# Shaping a minibinder against a lipoate--protein ligase

The target is a lipoate--protein ligase from a Spirochaetaceae bacterium, possibly just one domain of it. Enzymes of this family attach the cofactor lipoate to other proteins.

Target sequence: MRIETMGKPEGCKLLRVSVELSDPAGSDSLIGWISVRGDFFAVPEEGFEALGKSLSGVRVRDLAEVFETQARKLGIKTLGISGQALQSLIEGNFHGR

The site includes the target's stretch from Arg37 to Val43, with Glu45 just beyond. Around it lie Lys8, Lys13, Leu14, Arg16 and a strand segment from Lys77 to Leu79. A 71-residue minibinder faces this surface with helix 1, strands 3 and 4, and nearby loops.

Starting binder: EIRYYRRIGDEEVPYELSEEERAVAEEKAERFREFADENGIESASVYGDSEEGYPFRFEYEKNVLKVILLR

This is the structural model for those sequences.
């Protein structure tokens, strides 16, 4: 199932998320792929791309933890994006749809 | 120091941003410089999207920030 959502999570400017989830969509769904755009910075850029790919196979409920763990492991610095922001946007789509 | 360019094909040419483009670019540039300073970043190349839909690329090195409009 493809979900496309956007918003301004706490502490963030605009984030736009496209995500493919296993059916049925919910907190236990597995991420097939995730794509993030928006008003944020992530350095180094190549590391952030790898971080995004590493989220494949992760459950939505674990996204925030895995994102932050992998960012730390890969030495990725961010401003305006976080694991909690991404998880909140995706989970908010479940409720508001 | 901030320098403004526009990408035309494979070239980056000096470009005078409109008032709206400049306001967006300056806000993002200030945020980037603070981020770089706080994290000890001396060089980087990043895309910066915006709510206004301007596709900027930021190239930073030695306190010089190039802001490149991609369209």

Every structure and binding effect here is computed, and none is measured. Each candidate is built on the baseline, the best design so far, and compared with it.

## Helix 1 and strand 3

What does K28A do to predicted affinity for the target?

Result: It leaves it about the same, so the baseline stays. Lys28, on helix 1, forms a salt bridge with the target's Asp39, while alanine only grazes the target's Phe41. The binder's Asp49 gains backbone hydrogen bonds to the target, which may offset the loss.

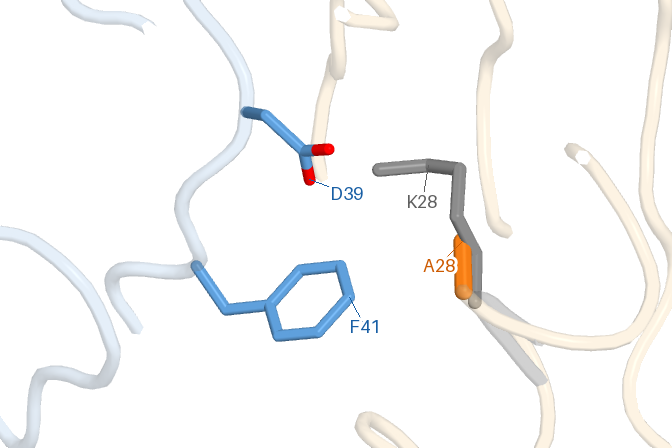
K28A near the target's Asp39 and Phe41, with the old side chain gray, the new one orange and target residues blue. Here and below, any dashes link polar atoms that lie close in one sampled model; some don't hold up in repeat predictions, and the text doesn't count them.

Should V46A go into an affinity-maturation round?

Result: No, it is predicted to undermine binding. Val46, on strand 3, rests against the target's Phe41. Alanine hardly reaches that ring, so the likely cost is lost hydrophobic packing.

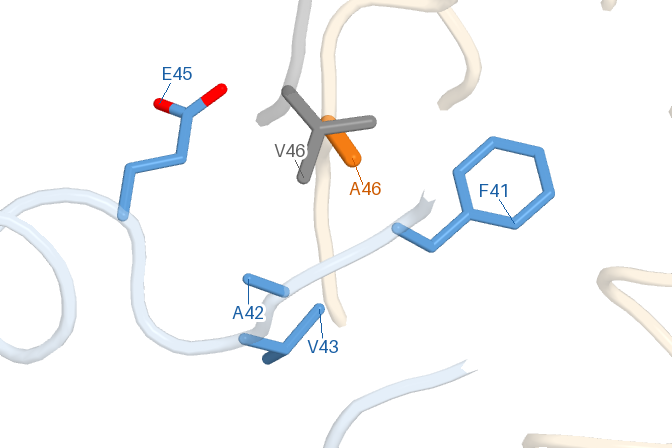
V46A with the target's Phe41, Ala42, Val43 and Glu45.

Would A44L be preferred over the baseline?

Result: No, the baseline is predicted to bind far better. Ala44, on strand 3, sits against the target's Val43. With leucine, the model cannot place the binder reliably. A plausible reading is that this spot has no room for the larger side chain.

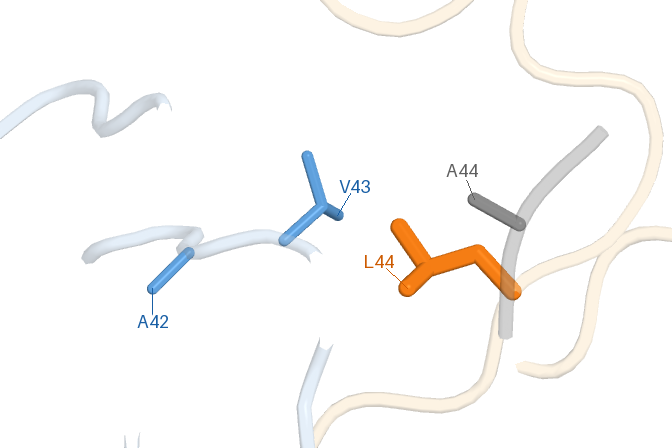
A44L beside the target's Ala42 and Val43.

If we introduce R31M and E51Q together, should we expect improvement?

Result: No, expect a decline. Arg31, on helix 1, contacts the target's Lys13 and Phe41 and pairs with its Asp39. Glu51, in a loop, contacts the target's Leu14 and pairs with its Lys8. Both charges disappear, but the candidate's placement is uncertain and neither mutation can be blamed alone.

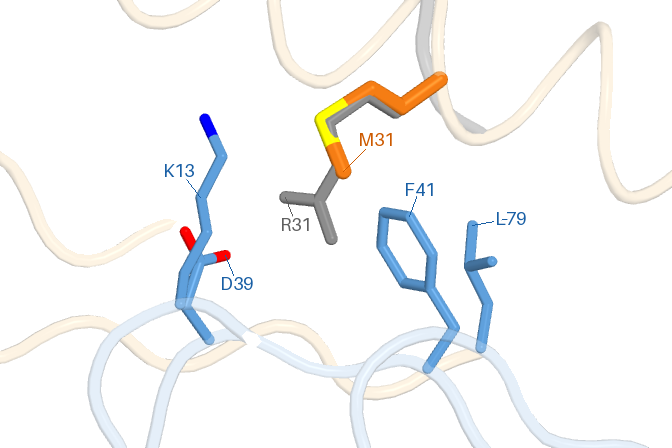
R31M among the target's Lys13, Asp39, Phe41 and Leu79.

Is F35V a gain-of-binding mutation?

Result: No, it brings a large predicted loss. From helix 1, Phe35 lies against the target's Phe41, Val43, Lys77, Thr78 and Leu79. The valine candidate has no dependable binding position, probably because so short a side chain cannot fill that mostly hydrophobic pocket.

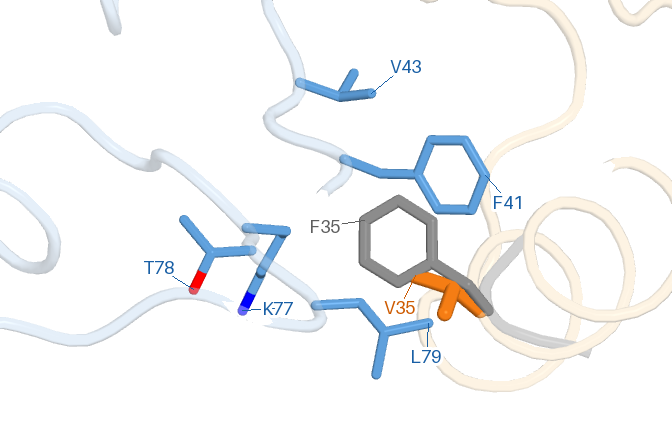
F35V laid onto the earlier design's pose, with the target's Phe41, Val43, Lys77, Thr78 and Leu79.

## Strand 3 beside the target's Gly38

Does D49E make the binder stick better?

Result: Yes, predicted binding improves, and D49E joins the baseline. Asp49 lies against the target's Gly38. Glutamate keeps that contact and adds a salt bridge to the target's Arg37, suggesting that the extra methylene brings the charge within reach. Other contacts shift too, with the binder's Val46 leaving the target's Phe41.

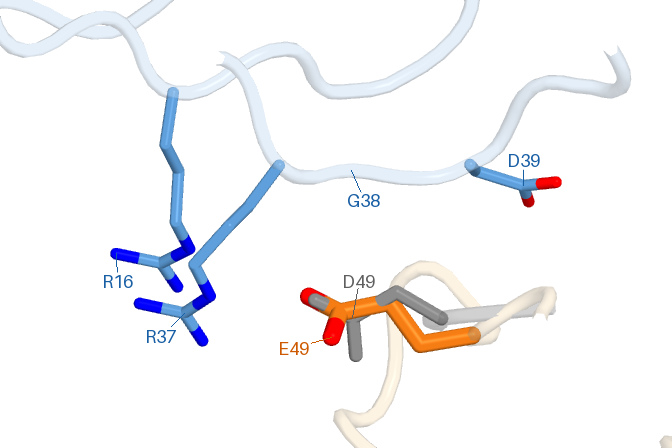
D49E with the target's Arg16, Arg37, Gly38 and Asp39.

What does G48I do to affinity?

Result: It raises predicted affinity, and G48I is carried forward. Gly48 has no side chain and only brushes the target's Phe40. Isoleucine packs against the target's Phe41. Burying more of that ring probably helps, and a beta-branched residue also suits a strand.

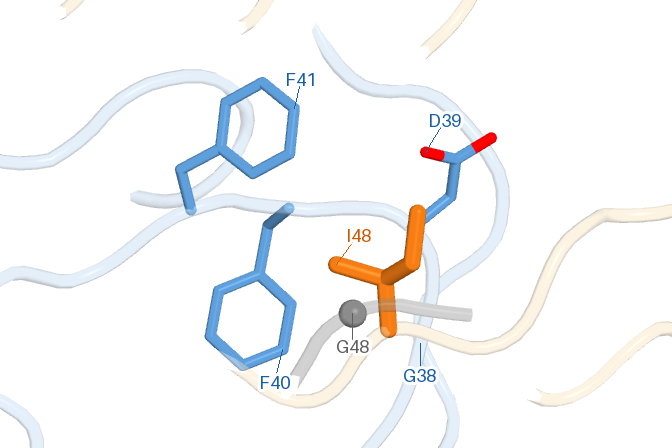
G48I alongside the target's Gly38, Asp39, Phe40 and Phe41.

## The end of helix 1 and its surroundings

Should D37E go into the maturation round?

Result: It is optional, as predicted binding seems unaffected, and the baseline stays. Neither aspartate nor glutamate at this helix 1 position makes lasting contact with the target, so the extra length apparently has nothing to reach.

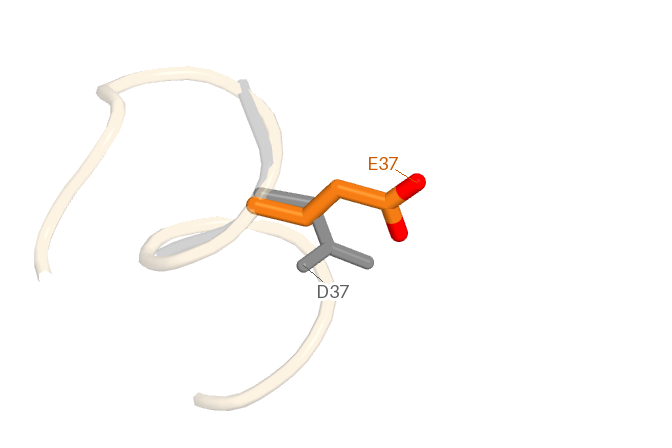
D37E, with no target residue close enough to draw.

Would a candidate with I41L and Y47H be preferred over the baseline?

Result: No, the baseline is predicted to bind better. The binder's loop residue 41 contacts the target's Val43 as either isoleucine or leucine. On strand 3, tyrosine and histidine alike only skim the target's Phe40 and Glu45. The binder's Phe58 loses touch with the target's Phe41, but the contacts neither explain the decline clearly nor single out a mutation.

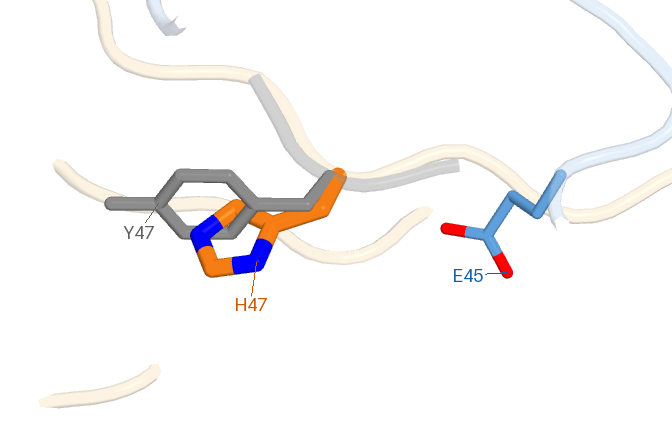
Y47H near the target's Glu45.

If we introduce N39F, should we expect improvement?

Result: No, expect no meaningful change, so it is not kept. The binder's Asn39, on helix 1, leans on the target's Lys77. Phenylalanine does the same, and its ring finds no new partner.

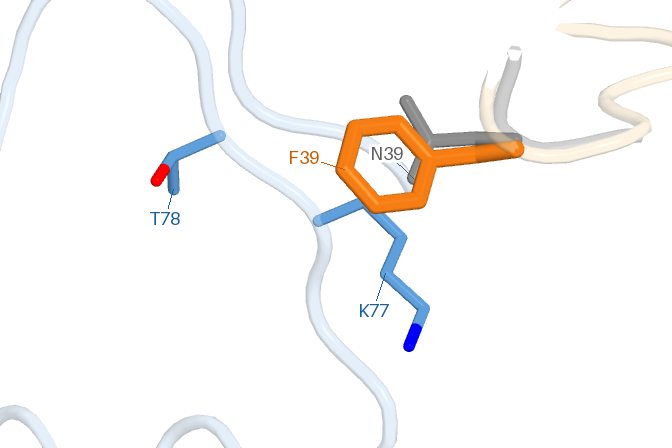
N39F beside the target's Lys77 and Thr78.

Is N39L a gain-of-binding mutation?

Result: No, it is predicted to be neutral, and the baseline stays. Like asparagine, leucine rests on the target's Lys77. A greasier surface here seems to earn nothing.

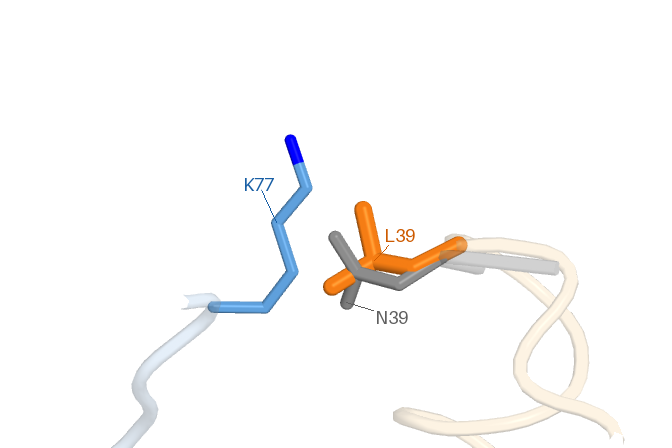
N39L next to the target's Lys77.

Does N39R make the binder stick better?

Result: No, predicted binding stays roughly level, and Asn39 remains. Arginine trades the packing on the target's Lys77 for a hydrogen bond to the backbone of its Thr78. Such different side chains faring alike suggests a tolerant position.

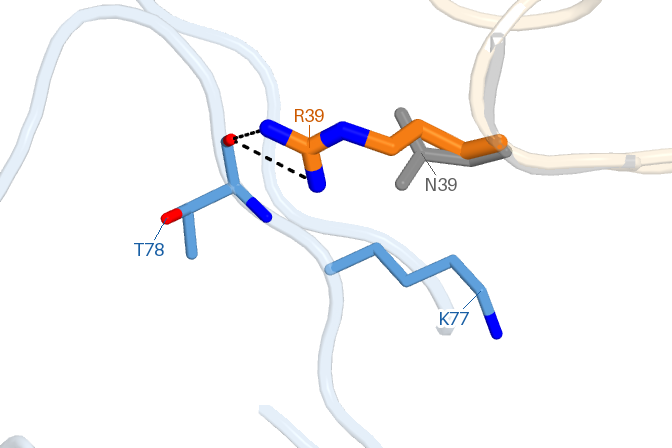
N39R with the target's Lys77 and Thr78.

## Around the target's Phe41 and the charged rim

What do R31A and F58L together do to affinity?

Result: They raise predicted affinity, and both enter the baseline. Arg31 pairs with the target's Asp39 but also holds a positive charge close to its Lys13. Alanine gives up both interactions and still contacts the target's Phe41. On strand 4, Leu58 packs against that ring as Phe58 does, and the binder's Glu51 gains contact with the target's Lys13. Less repulsion or a better fit could be responsible, but neither mutation is tested alone.

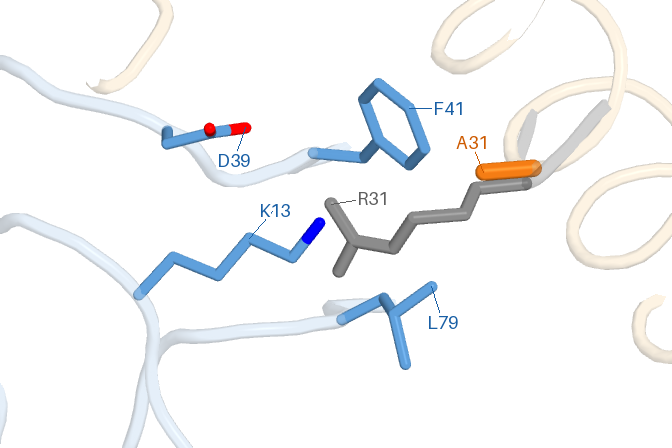
R31A among the target's Lys13, Asp39, Phe41 and Leu79.

Should S50T go into the maturation round?

Result: It is optional, with predicted binding about unchanged, and Ser50 stays. Serine and threonine at this strand 3 position both make only glancing contact with the target's Asp39, so the added methyl seems to contribute little.

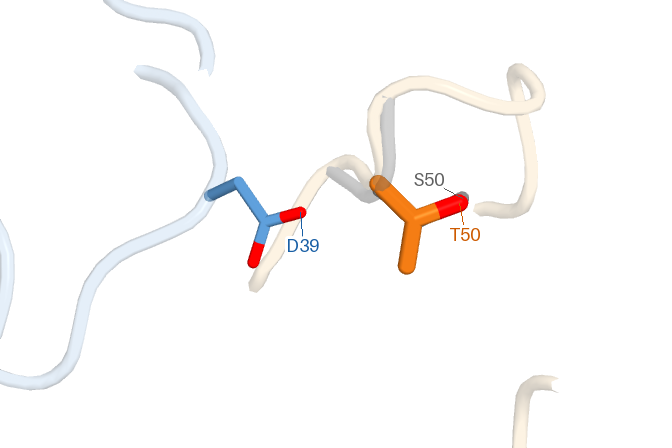
S50T near the target's Asp39.

Would Y60L be preferred over the baseline?

Result: No, neither is predicted to bind better, so the baseline stands. This strand 4 position makes no persistent target contact as tyrosine or leucine. The binder's Leu58 slips off the target's Phe41 at no evident cost.

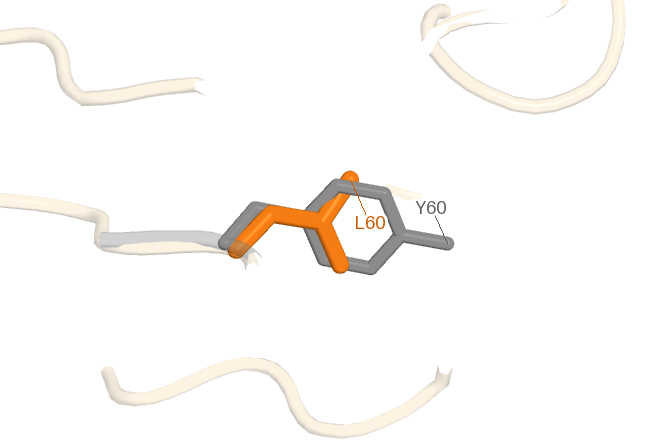
Y60L, with no target residue near enough to draw.

If we introduce F35Y and E49W together, should we expect improvement?

Result: No, expect a large decline. Tyr35 keeps most of the packing of Phe35 and adds hydrogen bonds to the backbone of the target's Val43 and Lys77. Trp49 retains the backbone hydrogen bonds that Glu49 makes to the target's Gly38 and Asp39, but exchanges the Arg37 salt bridge for packing on the target's Arg16. The lost charge pair or a hydroxyl crowding the pocket could be at fault, and this candidate cannot separate them.

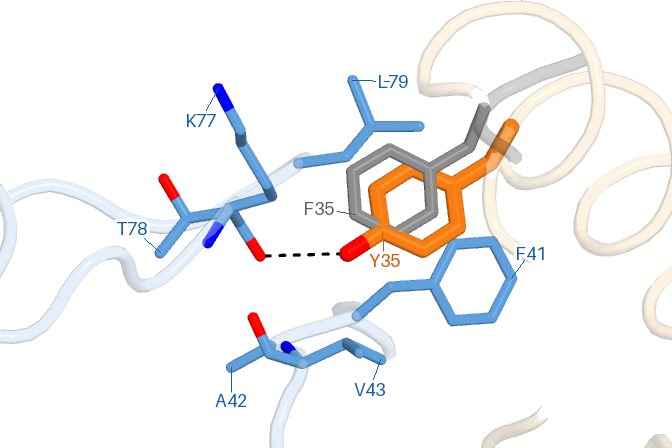
F35Y with the target's Phe41, Val43, Lys77, Thr78 and Leu79.

Is E51W a gain-of-binding mutation?

Result: No, predicted binding falls sharply. Glu51 forms a salt bridge with the target's Lys8, lies against its Lys13 and Leu14, and makes a backbone hydrogen bond with its Asp39. Tryptophan loses these and only grazes the surface. The salt bridge from the binder's Glu27 to the target's Lys13 also goes. This lysine-rich rim seems to suit an acid much better than a bulky ring.

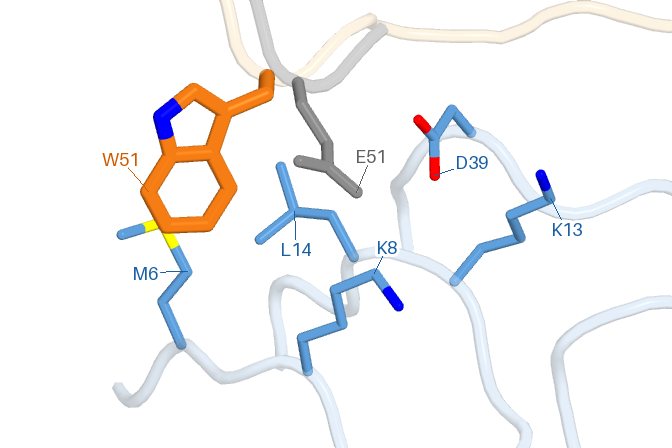
E51W among the target's Met6, Lys8, Lys13, Leu14 and Asp39.

## What this target wants

The best design carries R31A, G48I, D49E and F58L. It is predicted to bind far better than the starting binder, with a confidently modelled interface.

Final binder: EIRYYRRIGDEEVPYELSEEERAVAEEKAEAFREFADENGIESASVYIESEEGYPFRLEYEKNVLKVILLR

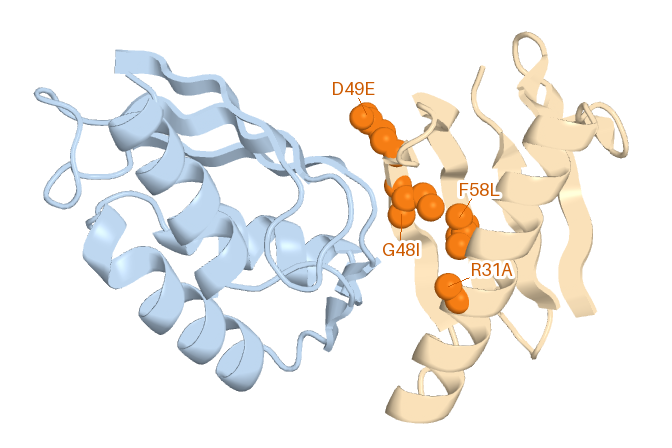
The final complex, with the target pale blue, the binder pale orange and side chains that differ from the start as orange spheres.

The predictions favor a close hydrophobic fit around the target's Phe41 and Val43. On the binder, that means phenylalanine at 35, a small residue at 44 and isoleucine at 48, with Phe32 and Ile41 packing alongside. Ala31 and Leu58 also line this patch, though their benefit is seen only as a pair.

At the rim, the predictions favor acids that reach the target's basic residues: Glu49 for Arg37 and Glu51 for Lys8. The binder's Glu27 and Arg57 also form salt bridges, to the target's Lys13 and Glu45, but are untested. Binder positions 28, 37, 39, 50 and 60 tolerate the mutations tried.

The models argue against shrinking the binder's Phe35 or Val46, enlarging Ala44, or putting tryptophan at 51. They also disfavor R31M with E51Q, I41L with Y47H, and especially F35Y with E49W, without showing which member of each pair is responsible.